Substitutions in an antibody Fv modelled against CheW

The target is the CheW protein from Spirochaetales.

Target sequence: MAEQYLTFDIQNERYGILVSQVEVVLEMLPITRVPNSAPSILGVINHRGSVVPVLDLRPIFGITVQDTIMGTSIIIAEMKYANEEVPLGILADQVYEVISIPDEDIEAQPSIGKTIKESFISGIAKVQDQFVILFSLERILNVILKDQLILK

Starting Fv, numbered sequentially along each chain: VH: QVQLVQSGAEVRKPGASVTVSCKTSGYDLEKYIMVWVRQAPGQGLEWMGVIIPQYGREYFAQKFKGRVTLTRDTSTSTVFMELSSLRSDDTAIYYCARLYGDDDDYSNQNGMDFWGQGTLVTVSS VL: DIVMTQSPLSLPVTPGEAASISCRSSQSVVDYYGYNYLDWYLQKPGQSPQLLIYLASNQFTGVPHRFSGSGSGTEFTLKISRVEAEDVGVYYCMQNLTVTTFGQGTKVEIK

Backbone model:
């Protein structure tokens, strides 16, 4: 079986998330800053009558953010937490086409190297001579966002 | 017709607590952020913290951490600010303010577009 | 914390003339995407503050066109092209890139 993935770049690496979790991709827009939030939480936006947290994953990945303009898009995704739909924005440098990745082409992430980034990886696939790192949005919520944005 | 109506002036002694309410109307409280700002007599504006009423999540300026609590009651469209362990230098006018936004799929969310009328809190022995 | 420094702190004006208020930040208030997180507010005597300009140069709805904002990075200016008597009060710049901070205020009054 094959699942469909939205692919995007963060700092020279190609990532993918299940397209079924993607609501929309927005062009970059001003973000309402939330002081004293975790480094990866840039702030919030109002989207379709909801306050949606926006993540910049680059600080977690140990990427130094020195440029004034780093992302071009916000990927709005939805996932379940505590039986509720939780919207989430993810900054991306470039968003690409949706691709199909067969399950047999997905290799599990080794448990070696217990960085925070590796905690979010659900698999790695090779597509047309390029590696695509597949994220688990649920792991992001369970590890990073639980105490910062989720109320219950 | 957005309105933010704050509770009346308060007088407290040092060491006590005070709660200021901010009742909103003309918009959905859960769709915006509420900011708290204070102004000591004859002084400028000082940011205290924010609450995101949709989630009940609060964030504070470091100097107030541990002394301030922000809550909301969405059924009455009201936000509350409690400041504890009051000192004389907490004498100020306390404002609630809404961060700007709308209900569309984009928003310029950078600006406190509607403010409450302010609540004077006087701390004296 | 980012320190916001306004100049002048007191600005006597003649109605009908232009006025200009400067705001400097101790660090850049531009985010990674090029947005300047700098607002201007007016507090008229005995009133709550009111938003004039957001994101350095965007005029808030209903604000008279004589108010304009400009600048980028660490240097910002609010201009009033033709001052009116109702424009008296204290003007504040505010950054919201990190831990919101306000300038000291500029008191504008009729001379």
């Amino acid at each position: 079986m094959a699942e469909q993935y939205l692919t995007f770049d963060i700092q020279n690496e190609r990532y993918g998330i299940l397209v079924s979790q993607v609501e929309v991709v927005l062009e970059m827009l001003p973000i309402t800053r939330v002081p004293n939030s975790a480094p990866s939480i840039l702030g919030v936006i109002n989207h379709r009558g909801s306050v949606v947290p926006v993540l910049d994953l680059r600080p977690i990945f140990g990427i130094t953010v020195q440029d004034t303009i780093m992302g071009t898009s916000i990927i709005i995704a939805e996932m379940k937490y505590a039986n509720e739909e939780v919207p989430l924005g993810i900054l991306a440098d470039q968003v690409y086409e949706v691709i199909s990745i067969p399950d047999e082409d997905i290799e599990a992430q080794p448990s070696i190297g217990k960085t925070i980034k590796e905690s979010f990886i659900s698999g790695i696939a090779k597509v047309q001579d390029q590696f695509v790192i597949l994220f688990s949005l649920e792991r992001i919520l369970n590890v990073i966002l639980k105490d910062q944005l989720i109320l219950k | 017709q957005v309105q933010l109506v704050q509770s009346g002036a308060e007088v407290r002694k040092p060491g006590a607590s005070v709660t200021v309410s901010c009742k909103t109307s003309g918009y959905d409280l859960e769709k915006y952020i509420m900011v708290w700002v204070r102004q000591a007599p004859g002084q400028g504006l000082e940011w205290m913290g924010v609450i995101i009423p949709q989630y009940g999540r609060e964030y504070f300026a470091q100097k107030f951490k541990g002394r301030v609590t922000l809550t909301r009651d969405t059924s009455t469209s009201t936000v509350f600010m409690e400041l504890s362990s009051l000192r004389s230098d907490d004498t100020a006018i306390y404002y609630c303010a809404r961060l700007y936004g709308d209900d569309d799929d984009y928003s310029n969310q950078n600006g406190m577009d509607f403010w409450g009328q302010g609540t004077l809190v006087t701390v004296s022995s | 914390d980012i320190v916001m420094t306004q100049s002048p702190l007191s600005l006597p004006v003649t109605p009908g003339e232009a006025a200009s208020i400067s705001c400097r930040s101790s660090q850049s208030v531009v985010d990674y995407y090029g947005y300047n997180y700098l607002d201007w507010y007016l507090q008229k005597p005995g009133q709550s503050p009111q938003l004039l300009i957001y994101l350095a140069s965007n005029q808030f709805t209903g604000v008279p066109h004589r108010f304009s904002g400009s600048g980028s990075g660490t240097e910002f200016t609010l201009k009033i092209s033709r001052v009116e008597a109702e424009d008296v009060g204290v003007y504040y710049c505010m950054q919201n890139l990190t831990v919101t901070t306000f300038g000291q205020g500029t008191k504008v009054e009729i001379k």

All structures here are predictions, and every statement about binding was computed from their interfaces rather than measured.

1. The first mutant combined heavy K31Q/light Y35I. In CDR-H1, Lys31 had hydrogen-bonded through its backbone to target Asn46 and lain against Gly49, while in CDR-L1, Tyr35 had rested on target Leu29 and Pro30. The mutant ranked lower and was dropped. It could not be placed reliably on the target, so the contacts offered no explanation and neither substitution could be singled out.

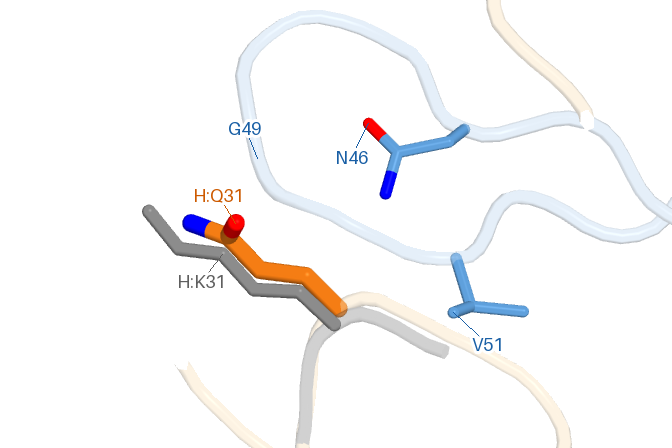
Heavy K31Q near target Asn46, Gly49 and Val51, with the old side chain gray, the new one orange and target residues blue. Throughout, dashed lines are the polar contacts of just the one model drawn; a bond that most other predictions lack is treated as absent in the text.

2. Heavy K31S/G101L changed the same lysine, beside target Asn46 and Gly49, and a CDR-H3 glycine that had made no lasting contact. The modelled interface improved, and this became the parent. Ser31 kept the old contacts and added a hydrogen bond to the backbone of target Gly49. Leu101 settled against target Thr32, Val44, Ile45, Asn46 and Val51. Covering this largely nonpolar patch probably helped, although the serine may have shared the credit.

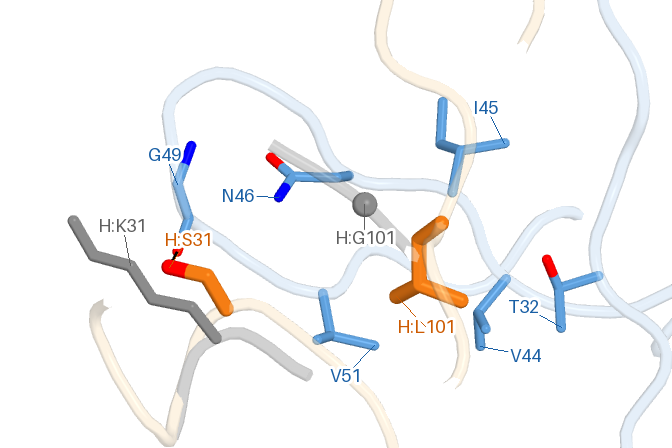
Heavy K31S/G101L with target Thr32, Val44, Ile45, Asn46, Gly49 and Val51.

3. Light Y37T replaced a CDR-L1 tyrosine that had lain against target Ile31 and hydrogen-bonded to its backbone. Predicted binding was reduced. Thr37 made no persistent contact, presumably because its hydroxyl, on so short a side chain, could not reach the target loop.

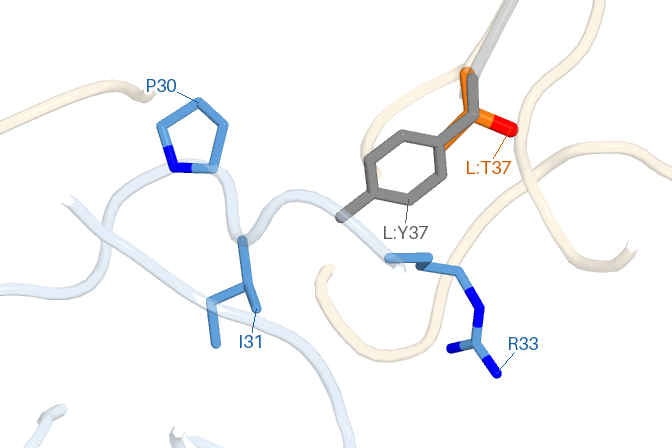
Light Y37T with target Pro30, Ile31 and Arg33.

4. Next came heavy S31Y/light Y33Q. Heavy Ser31 had bonded to target Asn46 and Gly49, and Tyr33 in CDR-L1 had nestled among target Met28, Leu42, Ile69 and Leu91 while hydrogen-bonding to Asp56. The pair was predicted to bind worse. Heavy Tyr31 lost the bond to Gly49, and light Gln33 retained only Met28. Withdrawing a ring from a hydrophobic cluster seemed the likelier cost, but the two effects were not separated.

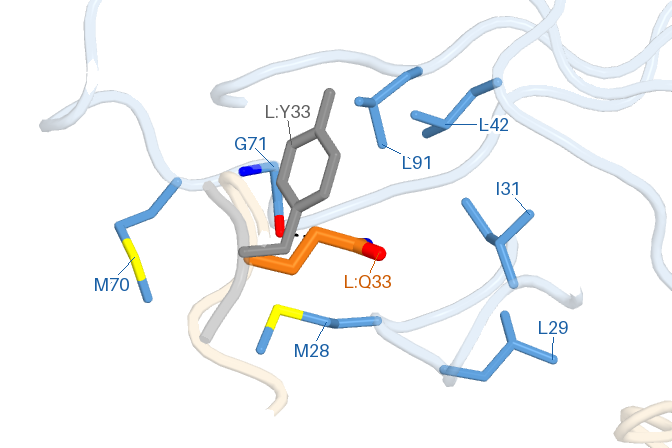
Light Y33Q with target residues including Met28, Leu42 and Leu91.

5. Light Y33R/Y35R exchanged two CDR-L1 rings for arginines. Tyr33 had occupied the target's Met28 and Leu91 cluster, and Tyr35 had covered target Leu29 and Pro30 and bonded to the Met28 backbone. The mutant ranked far lower, and no dependable binding mode emerged. Flexible, charged side chains were probably a poor match for this nonpolar surface.

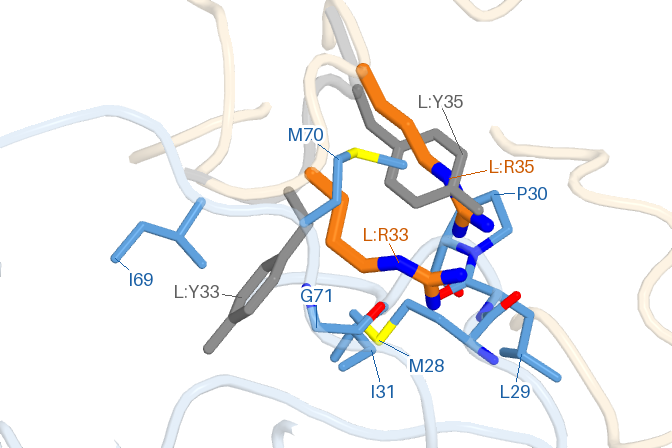
Light Y33R/Y35R laid onto the parent's pose, with target residues including Met28, Leu29, Pro30 and Ile69.

6. Light Y35F removed only the hydroxyl from the ring that sat on target Leu29 and Pro30 and bonded to the Met28 backbone. Predicted binding was essentially unchanged, and the parent was kept. Phe35 lost the hydrogen bond but lay against all of those residues, suggesting that the ring mattered more than its hydroxyl.

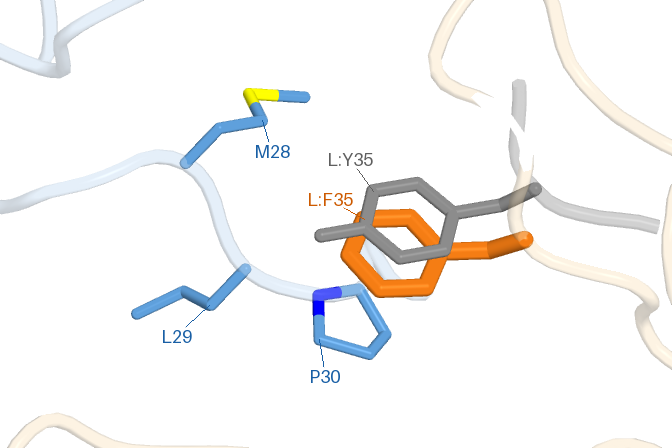
Light Y35F with target Met28, Leu29 and Pro30.

7. Heavy L101Q/light Y35I altered the leucine on the target's Val44, Ile45 and Val51 patch and the tyrosine over target Leu29 and Pro30. The modelled interface deteriorated sharply. Heavy Gln101 hydrogen-bonded to target Thr32 but otherwise touched only Ile45, and light Ile35 reached only Pro30. Heavy Asp102 also lost its hold on target Leu29, Pro30 and Asn46. A new polar bond apparently could not repay the packing lost across both sites.

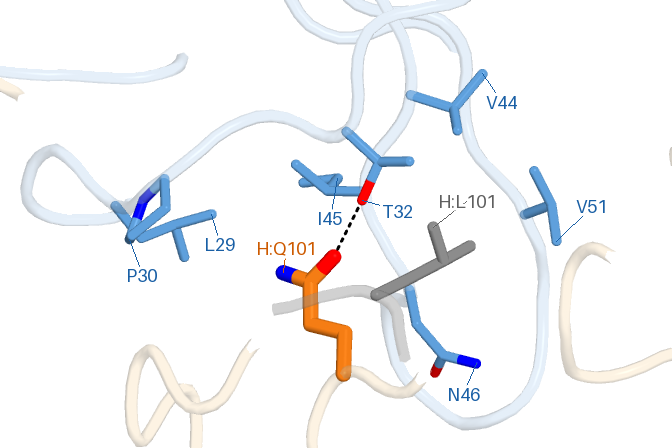
Heavy L101Q with target residues including Thr32, Val44, Ile45 and Val51.

8. In heavy E30L/light Y32D, the CDR-H1 glutamate had only grazed target Gly49 and Val51. The CDR-L1 tyrosine had touched target Val65 and shared a backbone hydrogen bond with Ile69. This mutant was predicted to bind better and became the parent. Both new residues made the same contacts as the old ones, leaving the gain unexplained. Light Asp32 did place a negative charge near target Arg58, a possible but unisolated contribution.

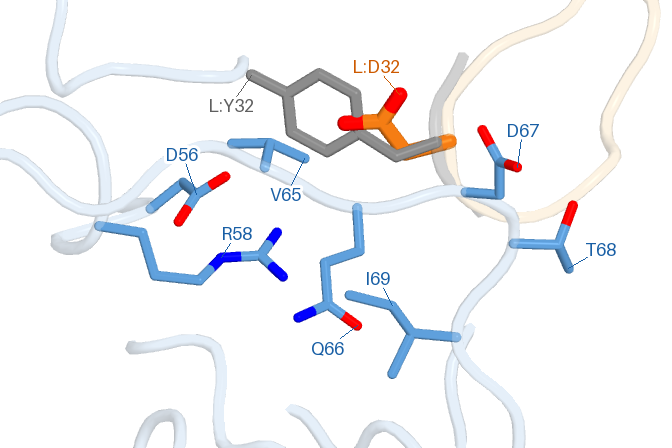
Light Y32D with target residues including Asp56, Arg58, Val65 and Ile69.

9. Heavy D102A trimmed a CDR-H3 aspartate that had touched target Pro30 and paired backbone to backbone with Asn46. The substitution was expected to enhance affinity and was carried forward. Ala102 preserved both interactions and also reached target Leu29. A methyl group probably suited this nonpolar spot better than a carboxylate, which is costly to strip of water. Elsewhere in this model, light Leu97 gained contact with target Arg33, and light Asp32 left Val65 and formed a salt bridge with Arg58.

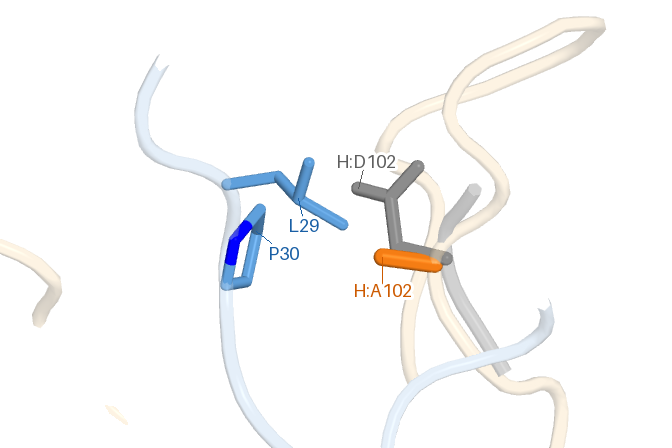
Heavy D102A with target Leu29 and Pro30.

10. Heavy L99V shortened a CDR-H3 residue that had leaned on target Thr32. The mutant ranked level with the parent and was not kept. Val99 barely reached the threonine, so that contact seemed to contribute little, or was offset by small shifts elsewhere.

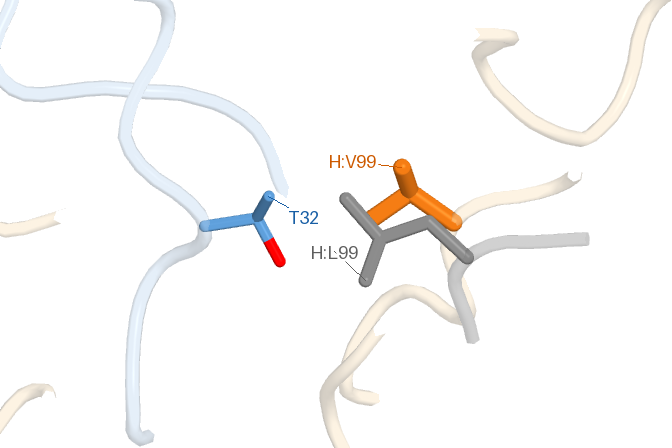
Heavy L99V with target Thr32.

11. Heavy Y55F/light Y35F took the hydroxyls off two tyrosines. In CDR-H2, Tyr55 had touched target Val51 and Ile150 and bonded to the Val51 backbone, while light Tyr35 had covered target Leu29 and Pro30 and bonded to the Met28 backbone. Predicted binding held steady. Both hydrogen bonds disappeared, but heavy Phe55 lay against target Val51, Leu149 and Leu151, and light Phe35 stayed in place. Neither bond appeared essential.

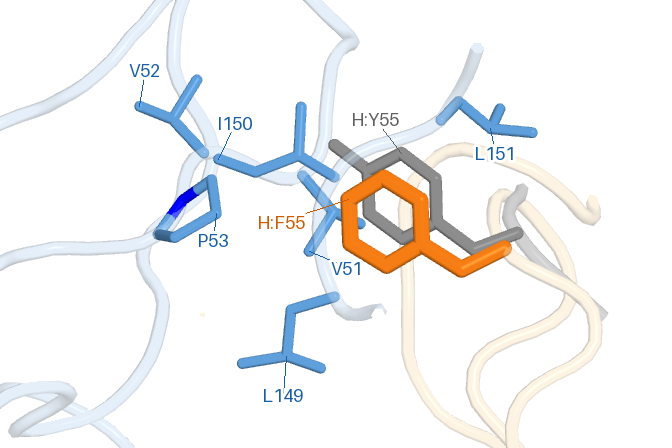
Heavy Y55F with target residues including Val51, Leu149, Ile150 and Leu151.

12. Heavy Y55F was then made alone, at the ring beside target Val51 and Ile150. The modelled interface neither improved nor deteriorated. Phe55 touched only Val51 this time, which suggested that both the hydroxyl and the contact with the target's C-terminal tail were dispensable.

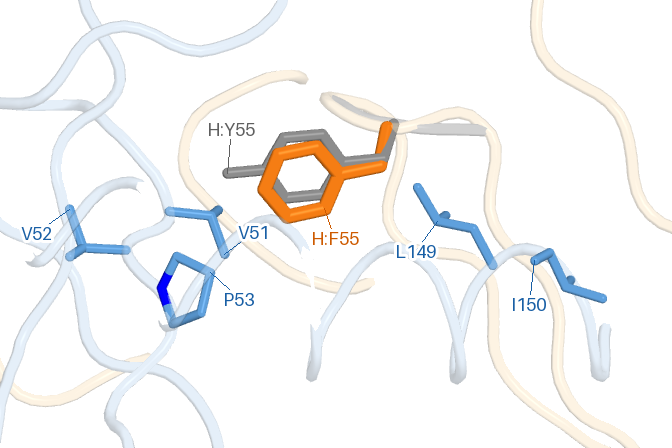
Heavy Y55F with target Val51, Val52, Pro53, Leu149 and Ile150.

13. Heavy R57K changed a CDR-H2 arginine that had bonded to the backbone of target Leu151 and lain against the similarly charged Lys152. The ranking hardly moved. Lys57 merely brushed target Gln148. The lost bond may have been balanced by relief from repulsion, or the tail may simply have mattered little.

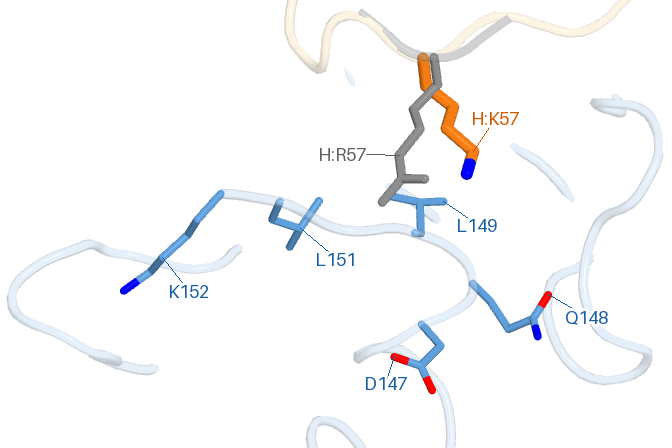
Heavy R57K with target Asp147, Gln148, Leu149, Leu151 and Lys152.

14. Heavy Y55F/Q109E paired the change beside target Val51 and Ile150 with one at a CDR-H3 glutamine that had no stable contact. Predicted binding was about the same. Phe55 met target Val51 and Leu151, and Glu109 stayed clear of the target, where its charge presumably had little to act on.

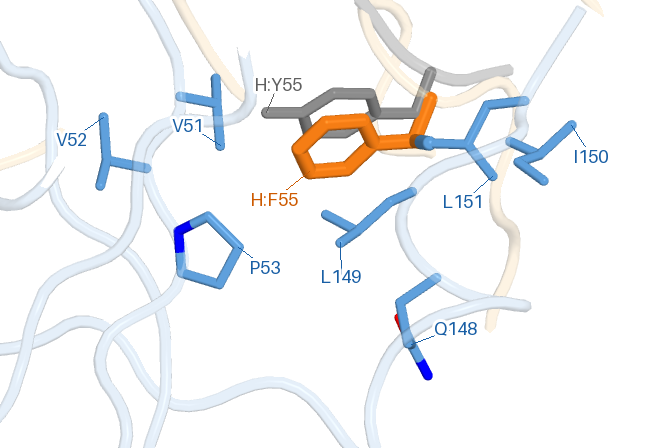
Heavy Y55F with target residues including Val51, Leu149, Ile150 and Leu151.

15. Light Y35W/Y37S replaced the tyrosine over target Leu29 and Pro30 and the one that had spanned target Pro30, Ile31 and Arg33, hydrogen-bonding to the last two. The combination was expected to reduce affinity. Trp35 still covered Leu29 and Pro30, without the bond to Met28, but Ser37 had no steady contact. Target Arg33 also lost its salt bridge with light Asp31 and its contact with light Leu97. Given the result for Y37T, the shortened residue 37 was the likelier cause, though the tryptophan was never tested alone.

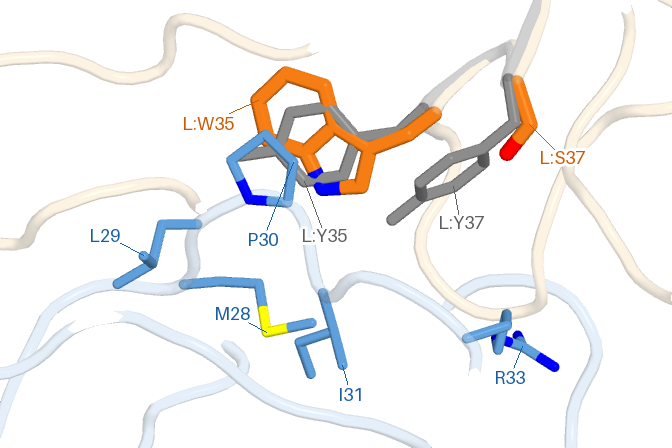
Light Y35W/Y37S with target Met28, Leu29, Pro30, Ile31 and Arg33.

16. Heavy Y55K put a charged chain in place of the ring that had touched target Val51 and Ile150. The mutant ranked alongside the parent. Lys55 left Val51, formed a salt bridge with target Glu84 and touched Lys152. The position evidently did not require a ring, perhaps because one modest interaction could replace another.

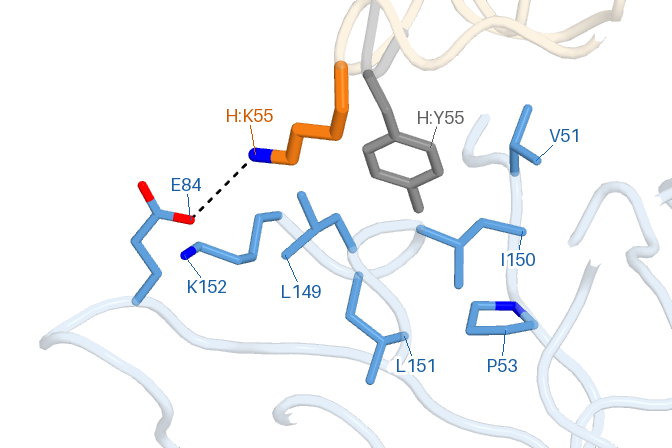
Heavy Y55K with target residues including Val51, Glu84, Ile150 and Lys152.

17. Heavy Y55F/R57K combined the CDR-H2 changes at the tyrosine by target Val51 and Ile150 and the arginine by target Leu151 and Lys152. Predicted binding was unchanged, and the parent stood. Phe55 kept the packing without the hydrogen bond, while Lys57 bonded to the backbone of target Gln148 and touched Leu149. The tail again seemed to accept different arrangements without favoring any.

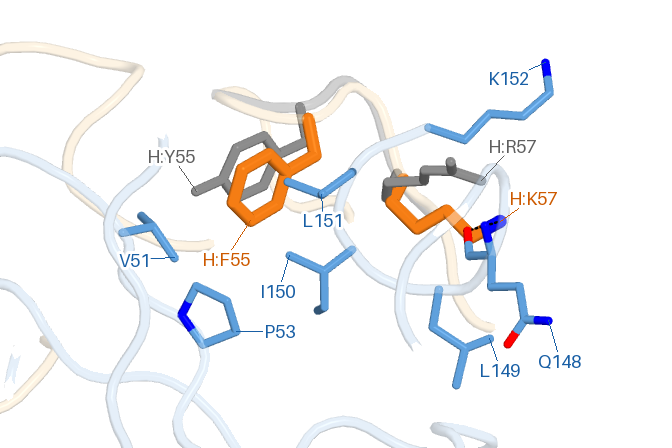
Heavy Y55F/R57K with target residues including Val51, Gln148, Leu149 and Ile150.

The best design overall was mutant 9, carrying heavy E30L/K31S/G101L/D102A and light Y32D. It ranked far higher than the starting Fv, and its interface was modelled with confidence.

Final sequence: VH: QVQLVQSGAEVRKPGASVTVSCKTSGYDLLSYIMVWVRQAPGQGLEWMGVIIPQYGREYFAQKFKGRVTLTRDTSTSTVFMELSSLRSDDTAIYYCARLYLADDDYSNQNGMDFWGQGTLVTVSS VL: DIVMTQSPLSLPVTPGEAASISCRSSQSVVDDYGYNYLDWYLQKPGQSPQLLIYLASNQFTGVPHRFSGSGSGTEFTLKISRVEAEDVGVYYCMQNLTVTTFGQGTKVEIK

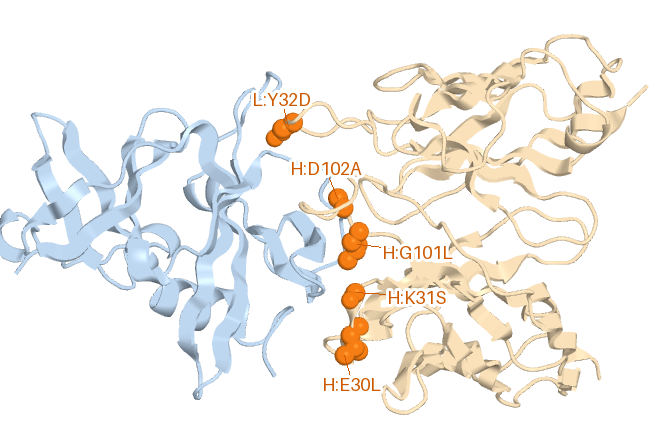
The final complex, with the target pale blue, the Fv pale orange and the side chains that differ from the start as orange spheres.

The predictions favored nonpolar cover for the target's Met28 to Pro30 stretch and its Val44, Ile45 and Val51 patch. That meant leucine at heavy 101, a small uncharged residue at heavy 102, and rings in CDR-L1: tyrosine at light 33 against target Met28 and Leu91, tyrosine or phenylalanine at light 35, and tyrosine at light 37 to reach target Ile31 and Arg33. Serine at heavy 31, beside target Gly49, and aspartate at light 32, near target Arg58, accompanied gains, as did leucine at heavy 30, but each arrived with a second substitution.

The modelled interface tolerated the changes tried at heavy 55, 57, 99 and 109 without benefiting from them. The predictions argued against shortening light 37 and, on the evidence of double mutants, against losing the ring at light 35 or putting glutamine or arginine where light 33 and heavy 101 met hydrophobic surface.